Engineer: The target is a TetR family transcriptional regulator, or possibly one domain of it, and the binder is a 65-residue minibinder.

Target sequence: MSPKTKFSKEEIVHAAFEIAKEEGFSGITARSVAKRLGCSVAPIYVNFANIDDLTAAVVERVFALSNELTAAQDGEDMFAKIGKASLEFARQYPVLFRELALQPNPYMASYESVEKAMVDAMGGDENMRDWSVEQRKRLFLKLRVFQTGLSAMVATGNIPAWLDEQGAEELLLEVGEELFRLQQMKREEER

Starting binder: MTKEERKKAFMEFYREFMKVVNEEAEKRANAEDGGSRRDRIISIAQLLFLAFEFTWFLYVKYTTN

Computed backbone of the complex, before any changes:
């Protein structure tokens, strides 16, 4: 037995988080966490009934981190800071970004559910209330494609040398505004 | 609408959006299908991450009117 046989939940979650950051959530196993801590698997099972409970705790840690990134961004408005934080997340945690944004979801309904929720929220807005469901769906898809594509380029480092971090953030917001404004202009012309 | 009124309207819609997202997350957490528990946990994380990433364009919409 190693000299250290007791570990806090926080120490175990941190070790599992570091593994997920490096290898993704599938890298979290009792064996891999124990190896990182330099212990047997027993201390892990003292603190967590099973590895899925530990994985859930790591997911909670990831979203706490996302909140920290948002709070660290310049500016006064929380939601503008969320946009900047999403690019920063992809930059600092590319493996986690790939796991969360680019891997197949075995429950394909997840994307349909978020799309529906977003399209419904857009329909509550005074300026988009008159848009058809199809128009809202297409705008949401355009925004998703652009944001996901830009974030993937950031995560892989495949960003043109002339586009720095601030420029990427500005481009994200610029494209969002342009896509919305273009759709609004098309609607006004059809009336 | 004033800037303050637009922010209030946005927060109301954001609250409604997150209610639906949280309901879907709860449904997945309680699913009794053949999927593994790990897959459900990761699916919920993907759902919440999507909500996190795309909240900003609702914000942009409300602030550029």
């Amino acid at each position: 037995m190693s000299p250290k046989t007791k570990f806090s939940k926080e120490e175990i979650v941190h070790a599992a988080f570091e593994i997920a950051k490096e290898e993704g959530f599938s890298g979290i196993t009792a064996r891999s966490v124990a190896k990182r801590l330099g212990c047997s698997v027993a201390p892990i099972y003292v603190n967590f009934a099973n590895i899925d409970d530990l994985t859930a705790a790591v997911v909670e840690r990831v979203f706490a981190l996302s909140n920290e990134l948002t709070a660290a961004q310049d500016g006064e408005d929380m939601f503008a800071k969320i946009g900047k934080a999403s690019l920063e997340f992809a930059r600092q945690y590319p493996v986690l970004f790939r796991e969360l944004a680019l891997q197949p979801n075995p429950y394909m309904a997840s994307y349909e559910s978020v799309e529906k929720a977003m399209v419904d929220a857009m329909g509550g807005d005074e300026n988009m209330r008159d848009w058809s469901v199809e128009q809202r769906k297409r705008l949401f898809l355009k925004l998703r494609v652009f944001q996901t594509g830009l974030s993937a380029m950031v995560a892989t480092g495949n960003i043109p040398a002339w586009l720095d971090e601030q420029g990427a953030e500005e481009l994200l917001l610029e494209v969002g505004e342009e896509l919305f404004r273009l759709q609004q202009m098309k609607r006004e012309e059809e009336r | 609408m004033t800037k303050e009124e637009r922010k209030k309207a946005f927060m109301e819609f954001y609250r409604e959006f997150m209610k639906v997202v949280n309901e879907e997350a709860e449904k997945r957490a309680n699913a009794e299908d053949g999927g593994s528990r790990r897959d459900r946990i990761i699916s919920i994380a993907q759902l919440l991450f999507l909500a996190f990433e795309f909240t900003w364009f609702l914000y942009v919409k409300y602030t550029t009117n």

What is the site like?

Analyst: It is mostly helical, with many hydrophobic side chains and several acidic ones. The binder has two helices, and the second supplies most of the interface. All structures and binding outcomes here are computational estimates, and none has been measured.

Engineer: Does the Phe17His variant bind more tightly or more loosely than the starting binder?

Analyst: More loosely, by prediction. In the binder's first helix, Phe17 rests against target Ala117 and Met118, while histidine cannot be placed with confidence. A smaller, more polar ring probably suits this nonpolar patch less well. The start remains the parent sequence, the best design so far.

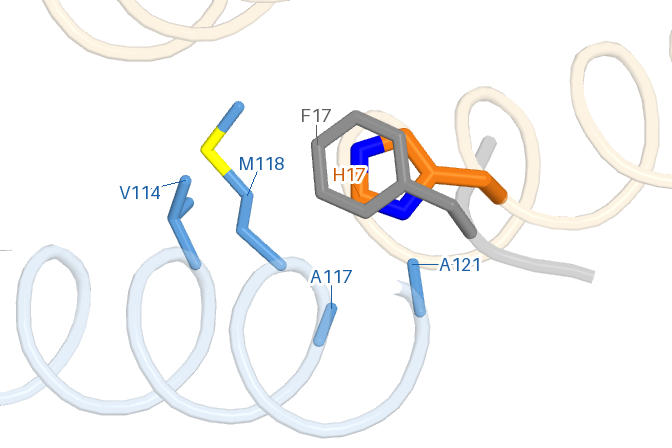
Phe17His, with the old side chain in gray, the new one in orange, and target Val114, Ala117, Met118 and Ala121 in blue. The close-ups each come from a single predicted structure, whose polar contacts are dashed; some don't hold up in repeat predictions, and the text doesn't count them.

Engineer: True or false: Arg28Ile strengthens binding.

Analyst: True, predicted binding improves greatly, and the substitution is carried forward. Both side chains meet target Tyr107 from the first helix. Elsewhere, the backbone of binder Ser43 gains a hydrogen bond to target Asn105, while binder Tyr59 loses one to target Asp77. A compact hydrophobe may suit the Tyr107 ring better than a flexible charge, but the contacts don't explain so large a gain.

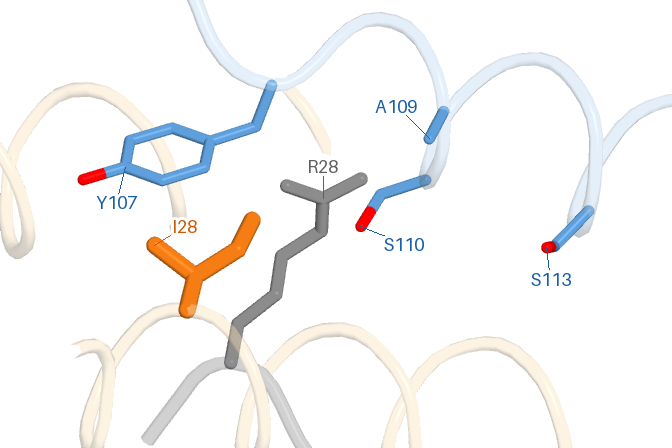
Arg28Ile beside target Tyr107, Ser110 and Ser113.

Engineer: What would you expect from Phe10Met/Leu48Ile?

Analyst: Expect roughly unchanged binding, so the parent sequence stands. Binder position 10, in the first helix, keeps target Phe79 but loses Met78. Position 48, in the second, touches target Phe63 either way. Both stay hydrophobic, which may be enough.

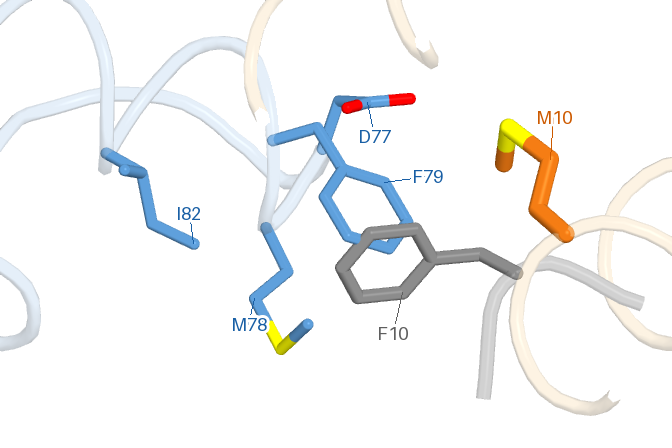
Phe10Met beside target Met78 and Phe79.

Engineer: Following Ala45Leu/Lys61Met, how does the binder compare with the parent sequence?

Analyst: It is predicted to bind comparably, and neither substitution is kept. In the second helix, Leu45 reaches beyond target Val59 to Phe25, Val62 and Leu100. Binder Met61 trades target Asp125 for Met122 and retains Met128. The extra hydrophobic contact brings no net benefit.

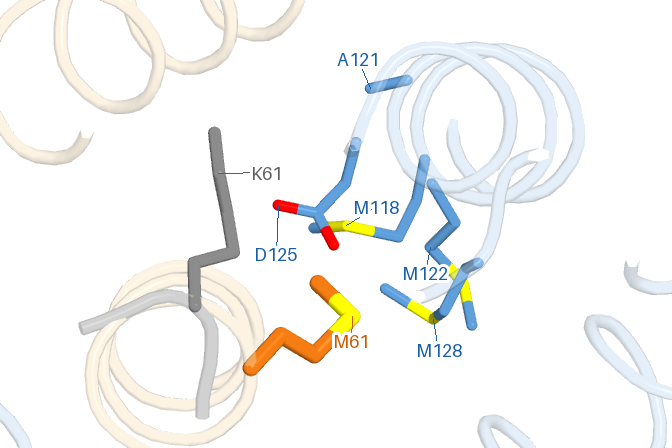
Lys61Met among target Met122, Asp125 and Met128.

Engineer: Could Asp33Asn/Leu50Val weaken the interaction?

Analyst: Unlikely; modelled binding stays similar, and the parent sequence is unchanged. Asn33, in the binder's loop, gives up the aspartate's hydrogen bond and packing with target Tyr107. The smaller Val50, in the second helix, still reaches target Tyr111.

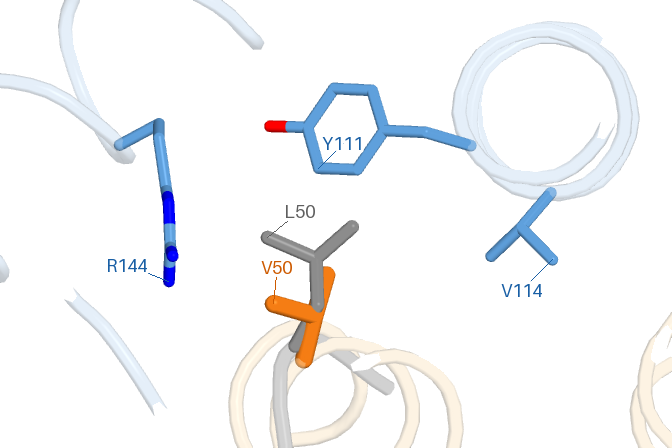
Leu50Val near target Tyr111 and Val114.

Engineer: Does Phe10Asp/Phe52Gly make binding tighter or looser?

Analyst: Neither; it is predicted to bind about as well and is set aside. Binder Asp10 still touches target Phe79, though not Met78. In the second helix, Phe52 lies against target Ser66, Ile82, Ala85 and Ser86, whereas glycine only grazes Ile82. The contacts don't explain why losing that ring is tolerated.

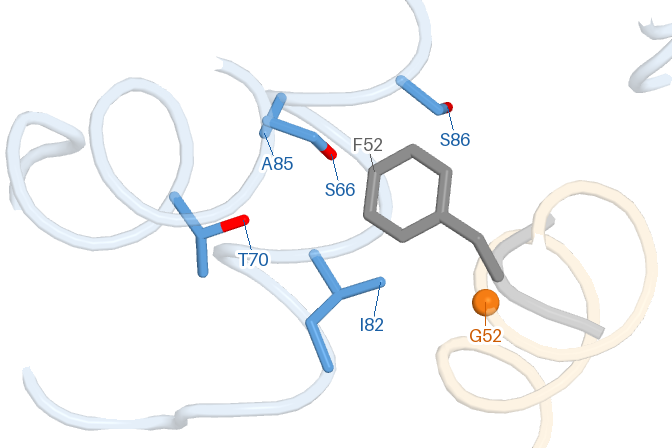
Phe52Gly facing target Ser66, Ile82, Ala85 and Ser86.

Engineer: True or false: Phe10Arg strengthens binding.

Analyst: True, computed binding improves, and this becomes the parent sequence. Arginine loses target Met78 but keeps Phe79 and forms a salt bridge with Asp77. Its long stem and positive tip plausibly suit an aromatic ring beside an acid. The bridge looks like a bonus rather than a requirement, since the methionine and aspartate variants hold level.

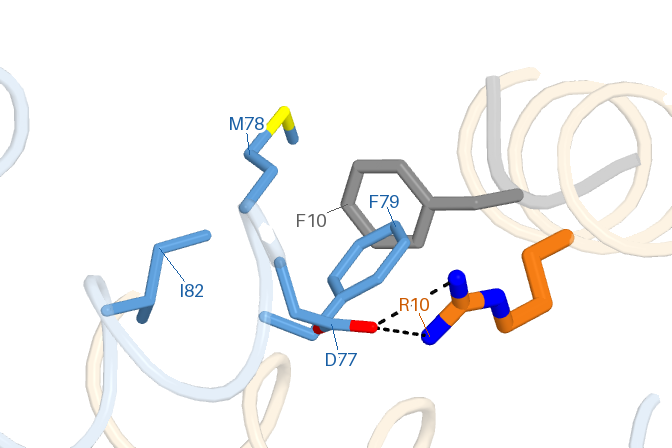
Phe10Arg beside target Asp77, Met78 and Phe79.

Engineer: What should I expect from Phe54Leu/Phe57Ile?

Analyst: Expect stronger binding, probably, and both are carried forward. In the second helix, Leu54 keeps target Phe140 and Arg144 and adds Met118. Binder Ile57 keeps target Leu143 and adds Met118, Met122 and Phe140. Branched side chains may fit this methionine-rich surface better than rigid rings, even though neighbouring hydrogen bonds to target Gln147 disappear. The trial cannot credit either substitution alone.

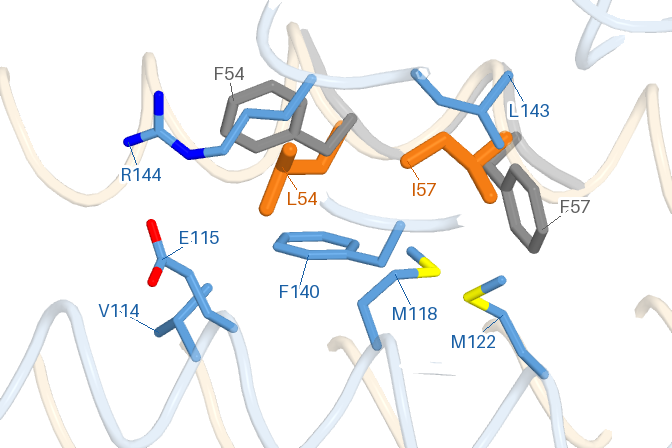
Phe54Leu/Phe57Ile among target Met118, Met122, Phe140, Leu143 and Arg144.

Engineer: After Arg37Ile/Gln46Ser, how does binding compare?

Analyst: It is comparable in the prediction, so the parent sequence stays. Early in the second helix, Ile37 retains target Asp52 but loses the Asp53 salt bridge and Asn50 hydrogen bond. Binder Ser46 exchanges hydrogen bonds with target Glu99 and Asn105 for ones with Leu100 and Tyr111. A new salt bridge from binder Arg38 to target Asp52 may help compensate.

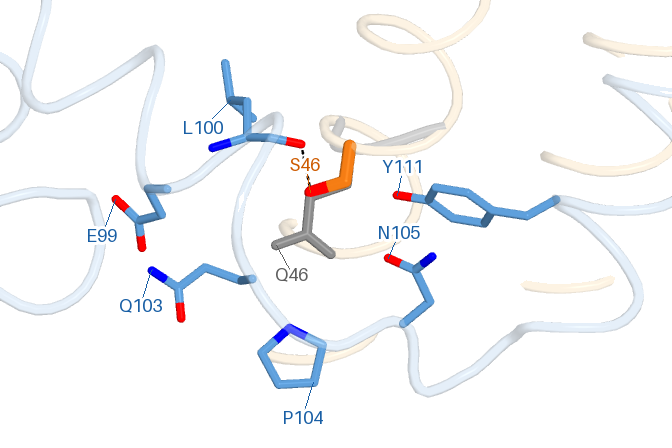
Gln46Ser near target Glu99, Leu100, Asn105 and Tyr111.

Engineer: Could Met11Ile/Glu53Ile weaken binding?

Analyst: Unlikely; it is expected to stay similar, and neither is kept. Ile11, in the first helix, loses hold of target Met78 and Phe79. In the second, Glu53 leans on target Gln147, while isoleucine only brushes it and Ser86. New packing by binder Leu58 and Tyr62 may offset the losses.

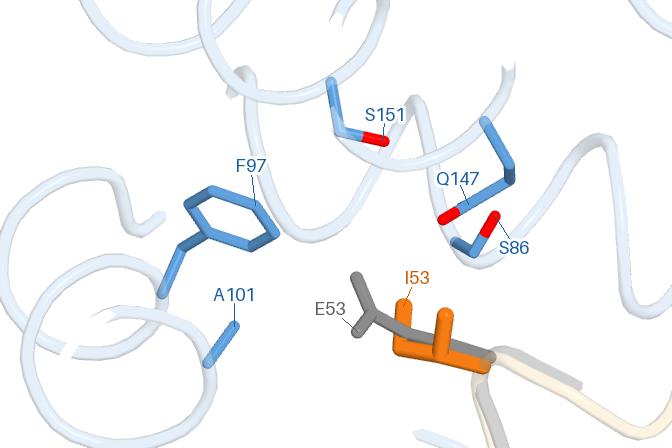
Glu53Ile near target Ser86 and Gln147.

Engineer: Is the Arg40Lys variant tighter or looser?

Analyst: Neither, by prediction, and it is not retained. Both side chains at this second-helix position are positive and only skim target Tyr107, so little changes locally.

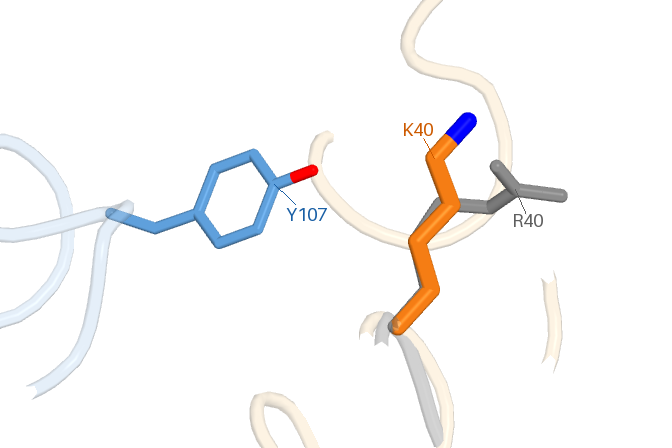
Arg40Lys beside target Tyr107.

Engineer: True or false: Gly35Tyr/Lys61Val strengthens binding.

Analyst: True, modelled binding improves, and both join the parent sequence. In the binder's loop, Tyr35 meets target Pro106, where glycine has no steady contact. Binder Val61 loses lysine's hydrogen bond to the target Ala121 backbone, keeps Met122 and Asp125, and adds Met128. Aromatic rings often sit well on proline, and valine suits methionine neighbours, so either or both could contribute.

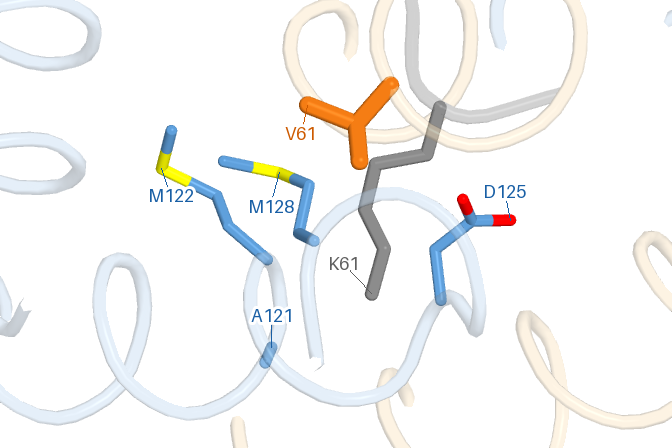
Lys61Val among target Ala121, Met122, Asp125 and Met128.

Engineer: What would you expect with Gln46Met/Leu50Met?

Analyst: Expect about the same binding, with neither carried forward. Binder Met46 gives up glutamine's hydrogen bonds and lies against target Leu100, Gln103 and Asn105, so packing may replace polar contact. Binder Met50 touches target Tyr111 and Val114, just as leucine does.

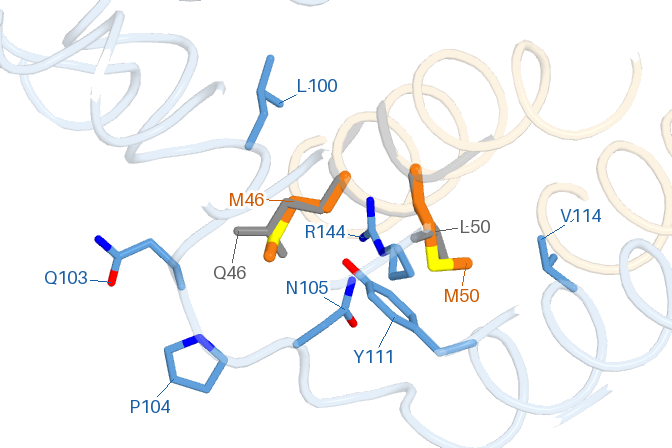
Gln46Met/Leu50Met near target Leu100, Asn105, Tyr111 and Val114.

Engineer: Following Ile42Met/Val61Ala, how does the binder compare?

Analyst: Computed binding is comparable, and the parent sequence holds. Position 42, in the second helix, meets target Phe25 either way. Binder Ala61 keeps target Met122 but loses Asp125 and Met128, suggesting that valine's extra reach is not essential.

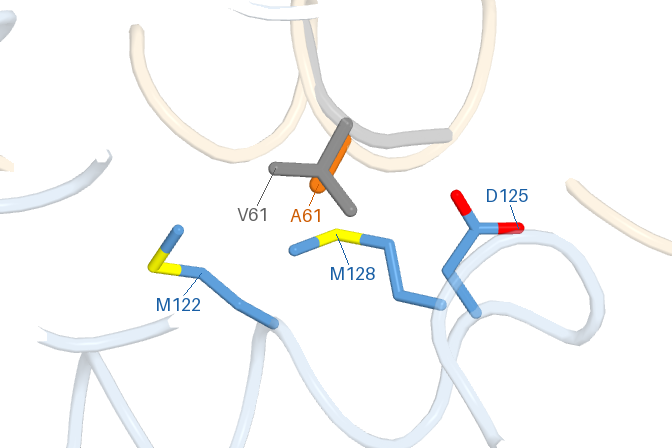
Val61Ala beside target Met122, Asp125 and Met128.

Engineer: Could Glu53Thr weaken the interaction?

Analyst: Unlikely; the prediction is similar, and glutamate stays. Threonine touches target Gln147 as glutamate does, so the binder seems not to need a negative charge here.

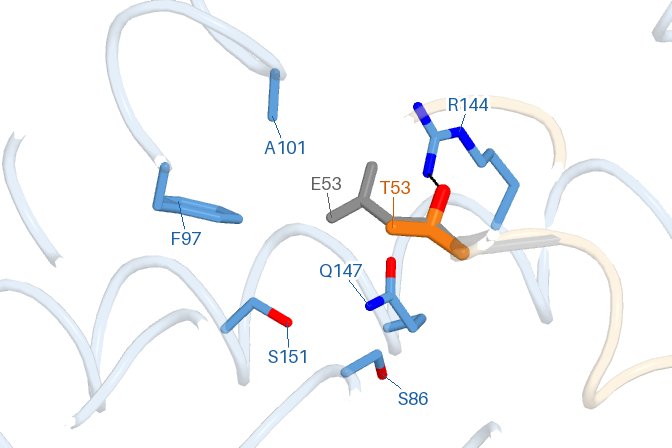
Glu53Thr near target Ser86, Arg144 and Gln147.

Engineer: Does Gln46Leu bind more tightly or more loosely than the parent sequence?

Analyst: Neither, as modelled, and it is not kept. Leucine loses the hydrogen bonds to target Asn105 and the Glu99 backbone. It nestles against target Leu100, Asn105 and Tyr111, and its backbone hydrogen-bonds to Tyr111. As with serine and methionine, different contacts apparently serve equally well.

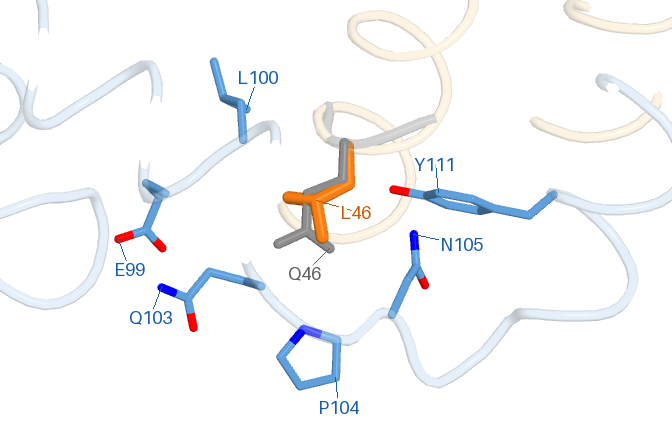
Gln46Leu among target Glu99, Leu100, Asn105 and Tyr111.

Engineer: True or false: Val60Ile/Asn65Ser strengthens binding.

Analyst: False; predicted binding is essentially unchanged, and the parent sequence remains. Late in the second helix, Ile60 extends from target Gly176 to Leu173 and Glu177, while binder Tyr59 loses its hydrogen bond to that glutamate, perhaps cancelling any gain. The binder's terminal residue makes only glancing contact either way.

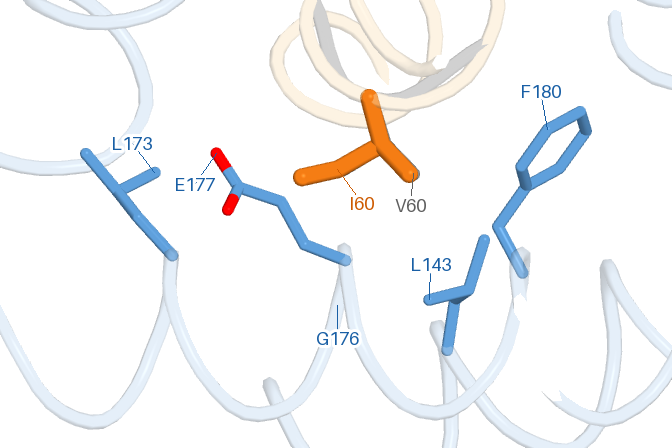
Val60Ile beside target Leu173, Gly176 and Glu177.

Engineer: Which design ranks best overall?

Analyst: The one carrying Phe10Arg/Arg28Ile/Gly35Tyr/Phe54Leu/Phe57Ile/Lys61Val. It is predicted to bind far better than the start, with a confidently modelled interface.

Its sequence is: MTKEERKKARMEFYREFMKVVNEEAEKIANAEDGYSRRDRIISIAQLLFLAFELTWILYVVYTTN

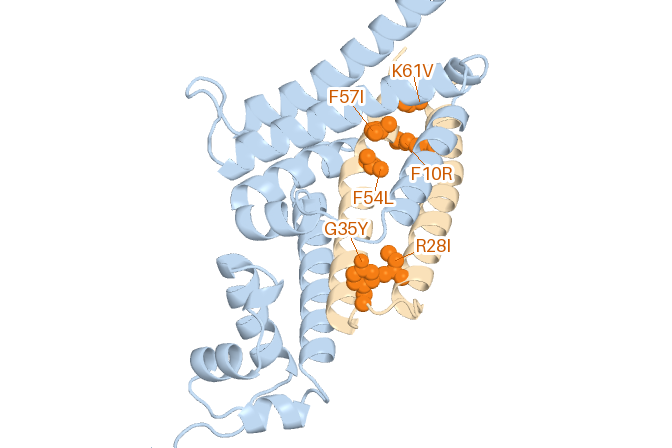
The whole final complex, with the target pale blue, the binder pale orange, and side chains that differ from the start as orange spheres.

Engineer: What does this target want from a binder?

Analyst: The predictions favor a broad hydrophobic face with polar partners at its edges. On the binder's first helix, that means phenylalanine at 17 against target Ala117 and Met118, isoleucine at 28 against target Tyr107, and arginine at 10 beside target Asp77 and Phe79. They also favor branched aliphatic side chains at binder positions 54 and 57, and tyrosine at 35 with a small hydrophobe at 61, each supported only as a pair. Binder Phe49, Trp56 and Tyr59 make extensive contacts, though no trial varies them.

Binder positions 46 and 53 accept varied chemistry, and variants with added bulk at 45 or 60 show no predicted gain. The predictions argue against histidine at 17, a return to arginine at 28, and keeping phenylalanine at both 54 and 57.